User: The target is a core-binding (CB) domain-containing protein from Actinomycetes.

Target sequence: MQLLNLDKITLGMPGAWAGFLRDWDRTLRAGNYPETTRYNYLLAVAQLARYLGDRGPGGEEGTQDPVNVTKPQIEAFQAWMISSRSASTAVNKHKAMQQFFKWLAVDEGEIDRSPMEHVKQPRTSQKL

Starting nanobody, numbered sequentially: EVQLVESGGGVVQPGRSLRLSCAASGFTFDKYNMHWVRQAPGKGLEWIGNIQVIDFAAYNPSLKSLVTISRDDSTNTLYLQMNSLRAEDTAIYYCARSKAFGGNRGNIGRLDSWGKGTLVTVSS

Predicted complex (target, then binder):
């Protein structure tokens, strides 16, 4: 059974988001990443895109293009994930976002710097 | 015609669990985000949570330890599991949908179709 359905992951997204996610999947396939890893990575970034696509209570416009994502927007998404799900869920999304924006900046050259550069991984309960 | 029909409501004792269902028809269910919303007597609408087209659920932080949302795309059915029910959980519970790229933060204004609701009464 195929886990990764890219059309479903990108359903309803602005063309820029969908296009970069498709290109990233191609890069991950070329790097021989397992389907489960590609699925989790693509899904996490898609969830960021969907989060940014909603307007907040003040009528904020969401980001239509990943090249415009900012550190505060990523931090807001991490806080939302923690509050609506868990810190461990947010950690998994953090890892995926870190890889995506590194790829977008370093490999694709679409942005000068990753907005993840100074975003800290969420704290979780750890052994003392 | 888009239809969302909630069921499973009724009177339950405090501390018990209840599972609500929402039967969907008239649209391609697996292309929409699905939501639960409730309205307690004399109160405004309260978003409970959603489940995205790719089985990822997110919850109102005040309720996340008490509820679980799931969907079955093969039967076009949305579910709400509620545990440890309290008197303040007495409300009309609504099923609603949003487009796949909307309503992901629980913005009720993004919900474009609603059921008529099912009443849950938690009697003490």
């Amino acid at each position: 059974m195929q886990l990764l359905n890219l059309d479903k992951i990108t359903l309803g997204m602005p063309g820029a988001w969908a296009g970069f996610l498709r290109d990233w999947d191609r890069t991950l396939r070329a790097g021989n990443y397992p389907e489960t890893t590609r699925y989790n990575y693509l899904l996490a970034v898609a969830q960021l895109a969907r989060y940014l696509g909603d307007r907040g209570p003040g009528g904020e416009e969401g980001t239509q293009d990943p090249v415009n994502v900012t550190k505060p927007q990523i931090e807001a998404f991490q806080a939302w994930m923690i509050s609506s799900r868990s810190a461990s869920t947010a950690v998994n999304k953090h890892k995926a976002m870190q890889q995506f924006f590194k790829w977008l900046a370093v490999d694709e050259g679409e942005i000068d710097r990753s907005p993840m550069e100074h975003v800290k991984q969420p704290r979780t309960s750890q052994k003392l | 015609e888009v239809q969302l029909v909630e069921s499973g409501g009724g009177v339950v004792q405090p501390g018990r669990s209840l599972r609500l269902s929402c039967a969907a028809s008239g649209f391609t269910f697996d292309k929409y985000n699905m939501h639960w919303v409730r309205q307690a007597p004399g109160k405004g609408l309260e978003w409970i949570g959603n489940i995205q087209v790719i089985d990822f659920a997110a919850y109102n932080p005040s309720l996340k330890s008490l509820v679980t949302i799931s969907r079955d795309d093969s039967t076009n059915t949305l579910y709400l599991q509620m545990n440890s029910l309290r008197a303040e959980d007495t409300a009309i519970y609504y099923c609603a949908r949003s487009k796949a790229f909307g309503g992901n933060r629980g913005n009720i204004g993004r919900l474009d179709s609603w059921g008529k609701g099912t009443l849950v009464t938690v009697s003490s």

Reply: Every structure and binding outcome here is predicted by modelling and scoring the interface, not measured.

User: What does A57D do to the nanobody?

Reply: Ala57, in CDR2, hydrogen-bonds through its backbone to target Arg85. The mutation is predicted to boost binding and becomes the reference. Aspartate keeps that bond and adds a salt bridge to the same arginine, the likely source of the gain.

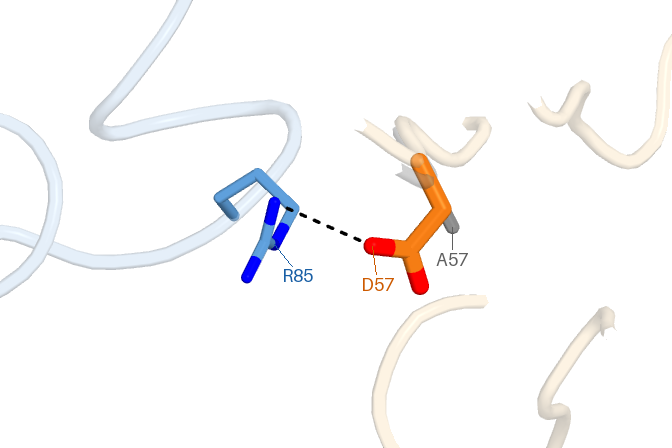
A57D beside target Arg85, with the old side chain gray, the new one orange and target residues blue. Throughout, dashed lines are the polar contacts of just the one model drawn; the text counts only contacts that most of the models share.

User: And K31W + V53D + G103N + R105D?

Reply: Lys31 and Val53 touch target Leu11, while Gly103 and Arg105 bond to target Asp54. Predicted binding is much weaker, with no reliable pose. Acids beside a leucine and an aspartate may be unfavorable.

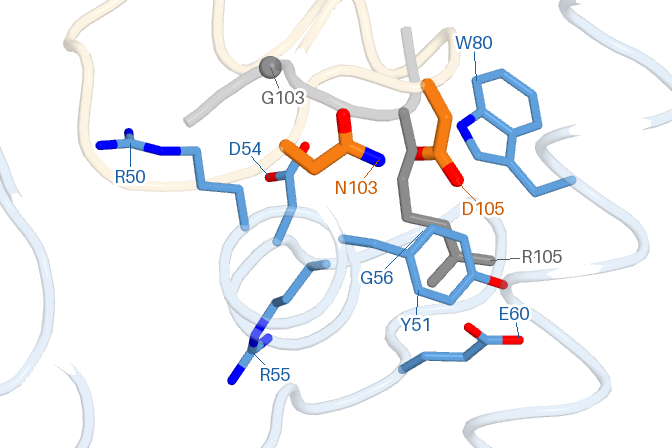
R105D and G103N overlaid on the reference pose, near target Asp54 and Glu60.

User: What about D30P + A58Y + G103H?

Reply: The Asp30 and Gly103 backbones bond to target Lys8 and Asp54, respectively, and Ala58 grazes target Trp80. This variant is inferior by the score. Tyr58 gains packing against target Trp80 and Ser84, but Pro30 loses its contact and binder Trp47 leaves Trp80. Those losses may outweigh the gain.

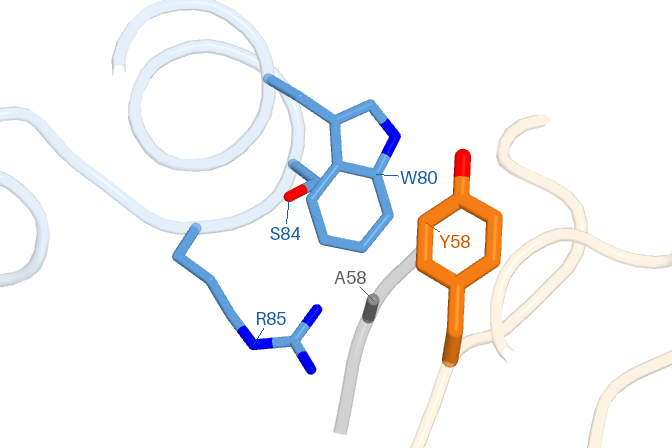
A58Y beside target Trp80, Ser84 and Arg85.

User: How does V53K + I54L + N107Y fare?

Reply: Val53 meets target Leu11, Ile54 rests on target helices around Ile9 and Leu43, and Asn107 skims target Arg55. The combination is expected to reduce affinity sharply. No dependable pose emerges, though lysine may suit this nonpolar patch poorly.

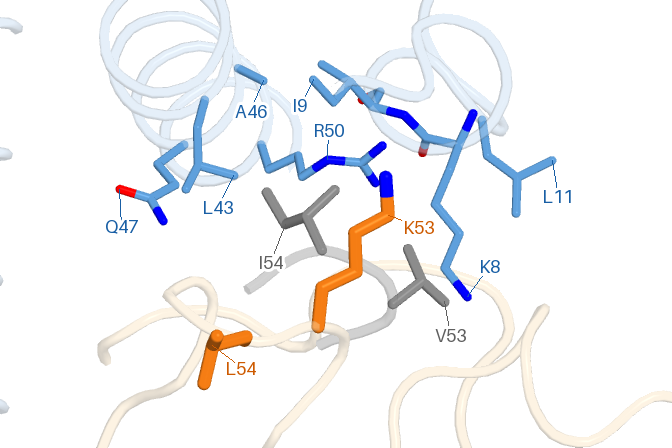
I54L and V53K on the reference pose, near target Ile9, Leu11 and Leu43.

User: And N104D alone?

Reply: Asn104, in CDR3, lies against target Arg50 and hydrogen-bonds to its backbone. Predicted binding is weaker. Both contacts disappear, while a backbone bond to target Asp54 stays. Aspartate lacks the amide's hydrogen-bond donor and brings negative charge near Asp54, either of which could hurt.

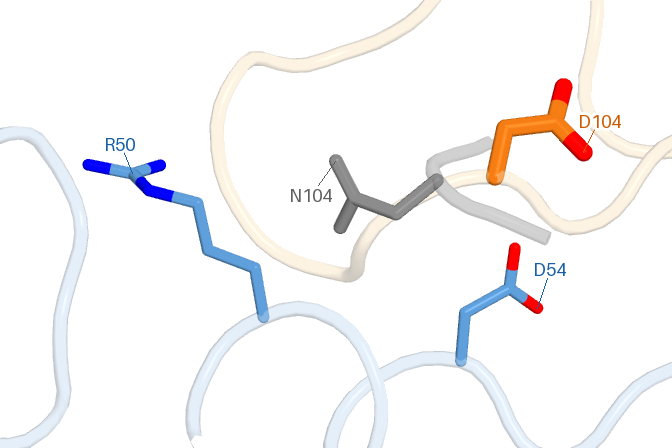
N104D with target Arg50 and Asp54.

User: What happens with D55T + F56N + Y59H + F101T?

Reply: Asp55, Phe56 and Tyr59 together engage target Gln47, Ser84 and Arg85, while Phe101 nestles between the target's Gly12–Pro14 loop and Arg50 helix. The variant is far inferior by the score and cannot be placed confidently. Losing two phenyl rings plausibly removes important packing.

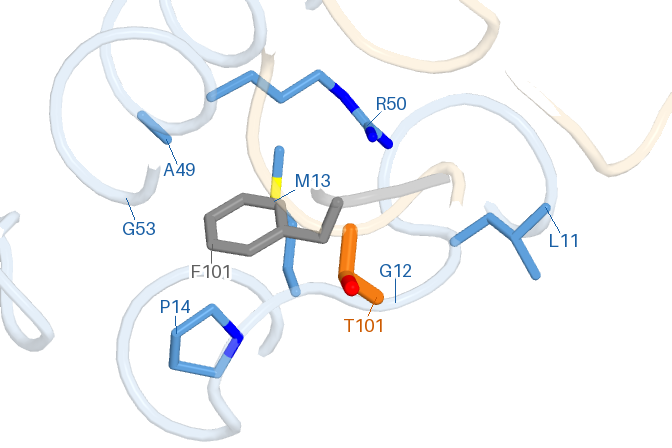
F101T on the reference pose, near target Met13, Pro14 and Arg50.

User: What about Y59T?

Reply: Tyr59 pairs backbones with target Ser84 and leans on target Arg85. The mutation is predicted to diminish binding. Threonine keeps the backbone bond but loses the packing, suggesting that the ring's broad contact with arginine matters.

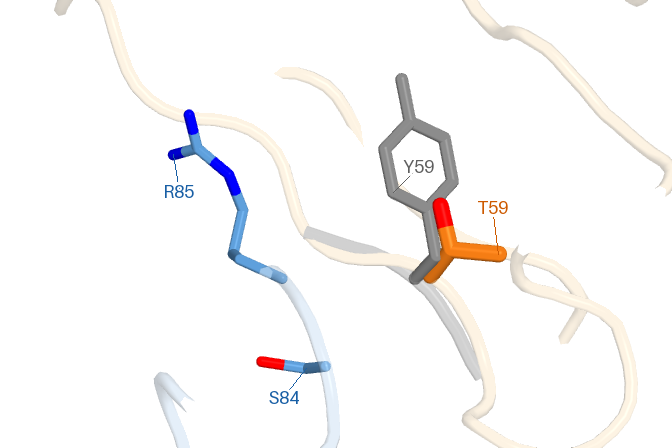
Y59T beside target Ser84 and Arg85.

User: And V53M + F56T + D57K?

Reply: Val53 touches target Leu11, Phe56 meets target Gln47 and Arg85, and Asp57 pairs with that arginine. Predicted binding is far weaker. Met53 reaches target Lys8 and Thr56 bonds to Gln47, but the ring and salt bridge are gone. Those losses, with lysine facing arginine, probably dominate.

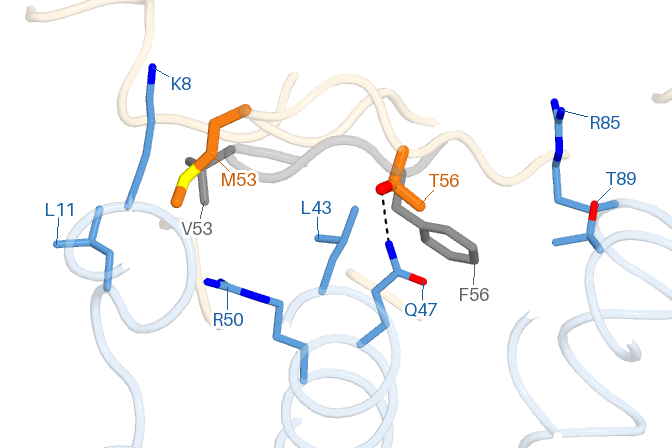
F56T and V53M near target Lys8, Leu11, Gln47 and Arg85.

User: How about D55H + F56L + A100R + N104D?

Reply: Asp55 and Phe56 contact target Gln47, while Ala100 and Asn104 bond to target Arg50. This set is expected to reduce affinity greatly, and its pose is uncertain. N104D is already unfavorable alone, and Arg100 may crowd or repel Arg50.

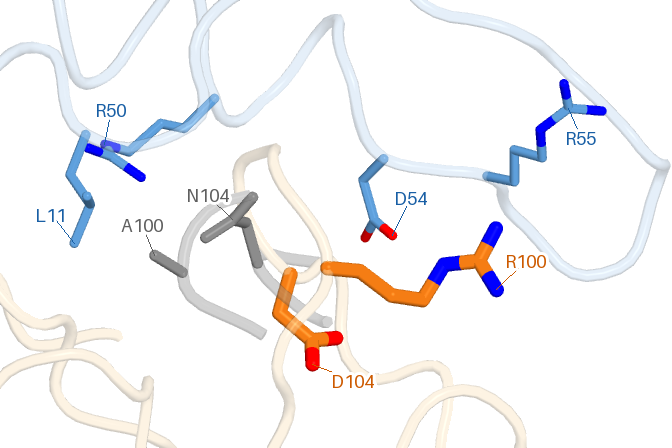
N104D and A100R near target Leu11, Arg50 and Asp54.

User: What does I54T + D57A + A58F do?

Reply: Ile54 spans target Ile9, Leu43, Ala46, Gln47 and Arg50, Asp57 holds its salt bridge, and Ala58 hardly reaches the target. The variant is superior by the score and becomes the reference. Phe58 packs against target Trp80, Met81 and Ser84, Thr54 against target Lys8, Ile9 and Leu43, and binder Phe56 gains target Met81 and Lys93. The added packing may outweigh the lost salt bridge, though no mutation is isolated.

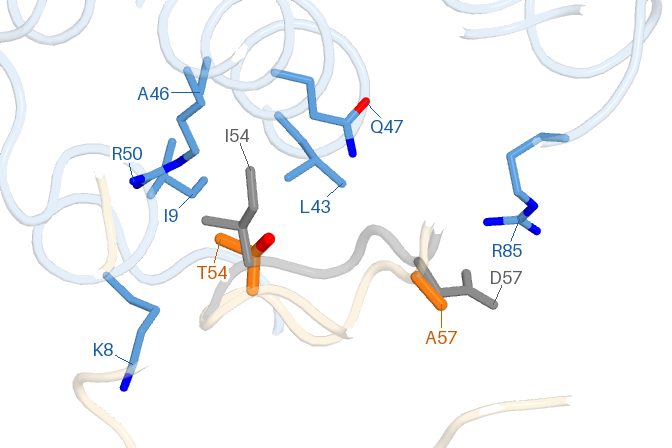
I54T and D57A with target Lys8, Ile9, Leu43 and Arg85.

User: And F56H + F58Q + A100Q?

Reply: Both phenylalanines touch target Met81, and Ala100 touches target Leu11. The changes are predicted to diminish binding severely, leaving no trustworthy pose. Polar replacements probably match these hydrophobic contacts poorly.

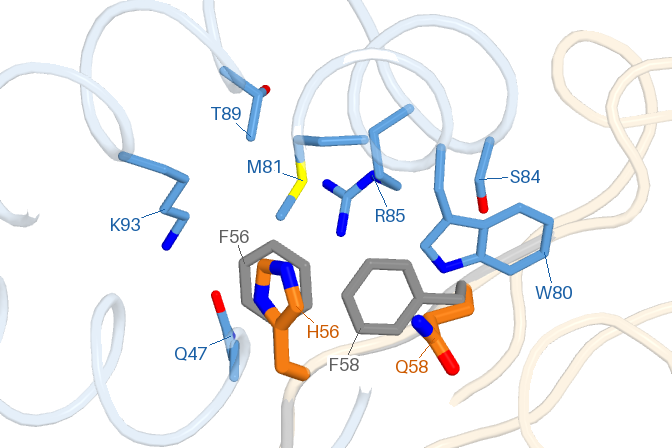
F58Q and F56H on the reference pose, near target Trp80, Met81 and Arg85.

User: What about T54I + F58D + Y59F + G102L?

Reply: Thr54 meets target Leu43, Phe58 covers target Trp80 and Met81, Tyr59 touches target Arg85, and Gly102 grazes target Asp54. Predicted binding is much weaker. The pose shifts, Phe59 disengages, and Asp58 pairs with target Arg55 but also approaches Asp54. Charging a hydrophobic contact may drive the rearrangement.

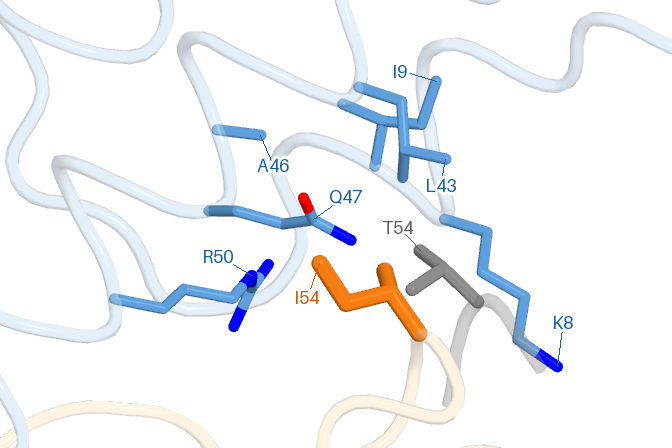
T54I near target Lys8, Leu43 and Arg50.

User: How does D30W + F58M + G102H compare?

Reply: Asp30 forms a salt bridge with target Lys8, while Phe58 and Gly102 sit as before. The score is essentially level, so the reference stays. Trp30 makes no lasting contact and His102 remains marginal. Met58 still covers target Trp80 and Met81, suggesting that a nonaromatic hydrophobic residue can serve.

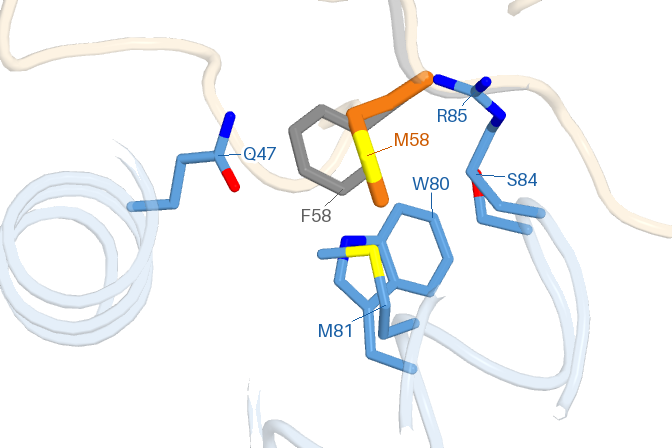
F58M beside target Trp80, Met81 and Arg85.

User: And R105F?

Reply: Arg105 rests on target Tyr51 and Asp54 and bonds to their backbones. Predicted binding is about the same, and the reference keeps arginine. Phenylalanine retains the packing and adds target Trp80, perhaps offsetting the lost bonds.

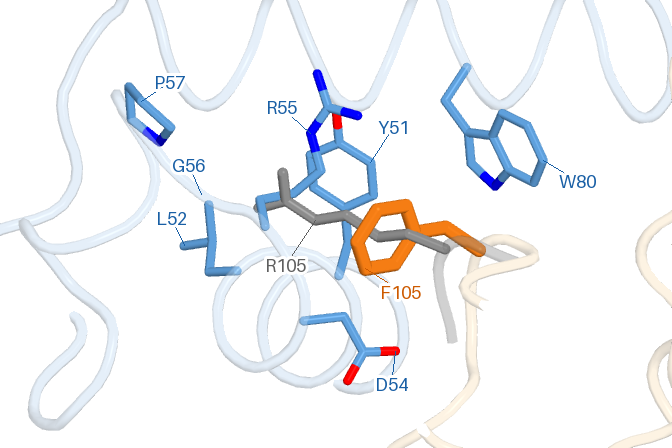
R105F near target Tyr51, Asp54 and Trp80.

User: What about T28S + K99P + I108P + R110K?

Reply: Of these, only Arg110 has a steady contact, a salt bridge to target Asp54. The variant is expected to enhance affinity and becomes the reference. None of the new residues consistently touches the target, so contacts do not explain the gain. The prolines might stiffen CDR3 in a useful shape.

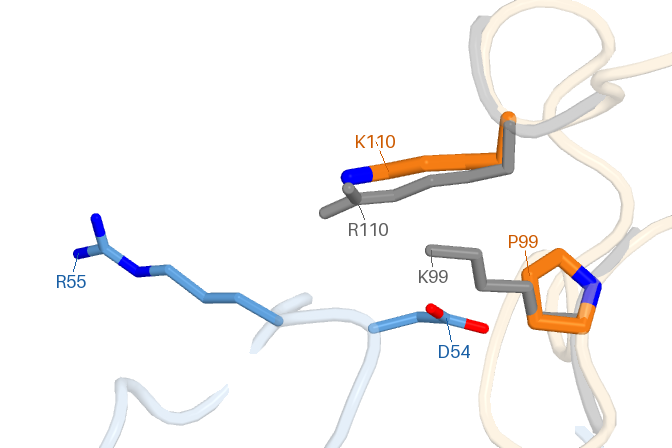
R110K and K99P with target Asp54 and Arg55.

User: And F56V + A57R + G103Y + R105A?

Reply: Phe56 and Ala57 engage target Arg85, while Gly103 and Arg105 bond to target Asp54. By the score, this is far inferior. Tyr103 and Ala105 reach target Trp80, but Val56 loses target Met81, Arg85 and Lys93, and Arg57 loses the backbone bond. Reduced packing and repulsion near Arg85 are plausible causes.

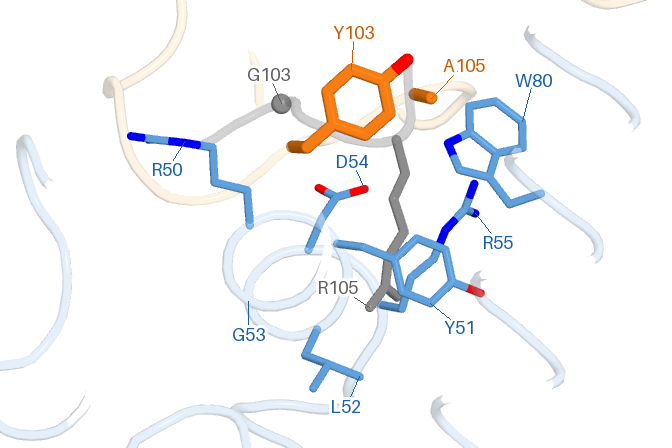
R105A and G103Y near target Arg50, Asp54 and Trp80.

User: How about T54Q + F58D + N104R + R105Q?

Reply: Thr54 touches target Lys8, Ile9 and Leu43, Phe58 covers target Trp80 and Met81, and Asn104 and Arg105 bond to target Asp54. Predicted binding is far weaker. Asp58 and Arg104 form salt bridges with target Arg85 and Asp54, respectively, but these apparently cannot replace the hydrophobic contacts lost at binder positions 54 and 58.

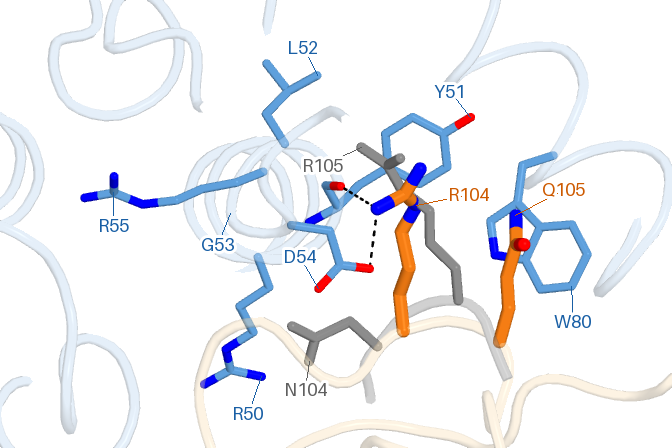
R105Q and N104R near target Tyr51, Asp54 and Trp80.

User: And V53M + F56Q + F101T + R105H?

Reply: In order, the original residues touch target Leu11, Met81, Pro14 and Tyr51, among others. The set is predicted to diminish binding greatly, with no convincing pose. Removing both phenyl rings likely weakens two separate anchors.

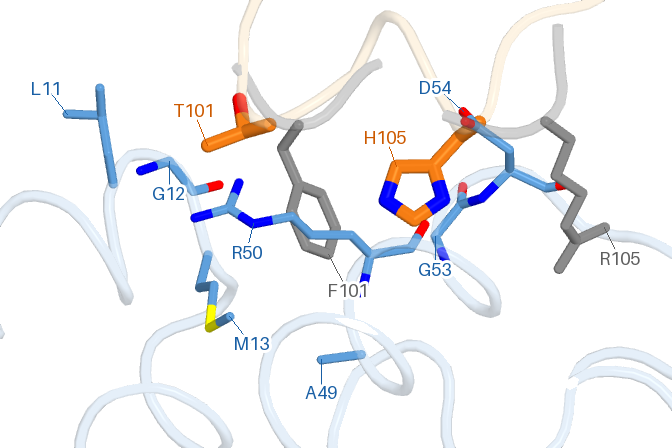
R105H and F101T on the reference pose, near target Met13, Arg50 and Asp54.

User: Which design is best overall, and what does this target want?

Reply: The best carries T28S + I54T + A58F + K99P + I108P + R110K, and its predicted binding is much stronger than the starting nanobody's.

Its sequence: EVQLVESGGGVVQPGRSLRLSCAASGFSFDKYNMHWVRQAPGKGLEWIGNIQVTDFAFYNPSLKSLVTISRDDSTNTLYLQMNSLRAEDTAIYYCARSPAFGGNRGNPGKLDSWGKGTLVTVSS

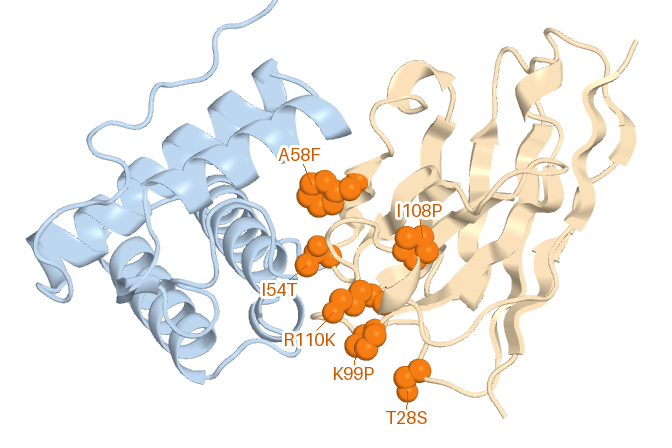
The final complex, with the target pale blue, the binder pale orange and mutated side chains as orange spheres.

The predictions favor hydrophobic packing from CDR2: Phe56 against target Met81 and Arg85, phenylalanine or possibly methionine at 58 against target Trp80, and Tyr59 against Arg85. Compact Val53 and Thr54 suit the target's Ile9, Leu11 and Leu43 patch. Binder position 57 accepts alanine or aspartate. Framework Trp47, Lys64 and Asp73 add contacts with target Trp80, Ser83 and Lys8, respectively.

In CDR3, they favor a small Ala100, Phe101 between the target's loop and helix, Asn104 against target Arg50, and backbone bonds to target Asp54. Arginine or phenylalanine serves at 105, and prolines at 99 and 108 may help indirectly.

They disfavor Y59T and N104D individually. Evidence from combined mutations also argues against replacing Val53, Phe56 or Phe101, placing positive charge at 57, or trading hydrophobic packing at 58 for a polar side chain, even one that forms a salt bridge.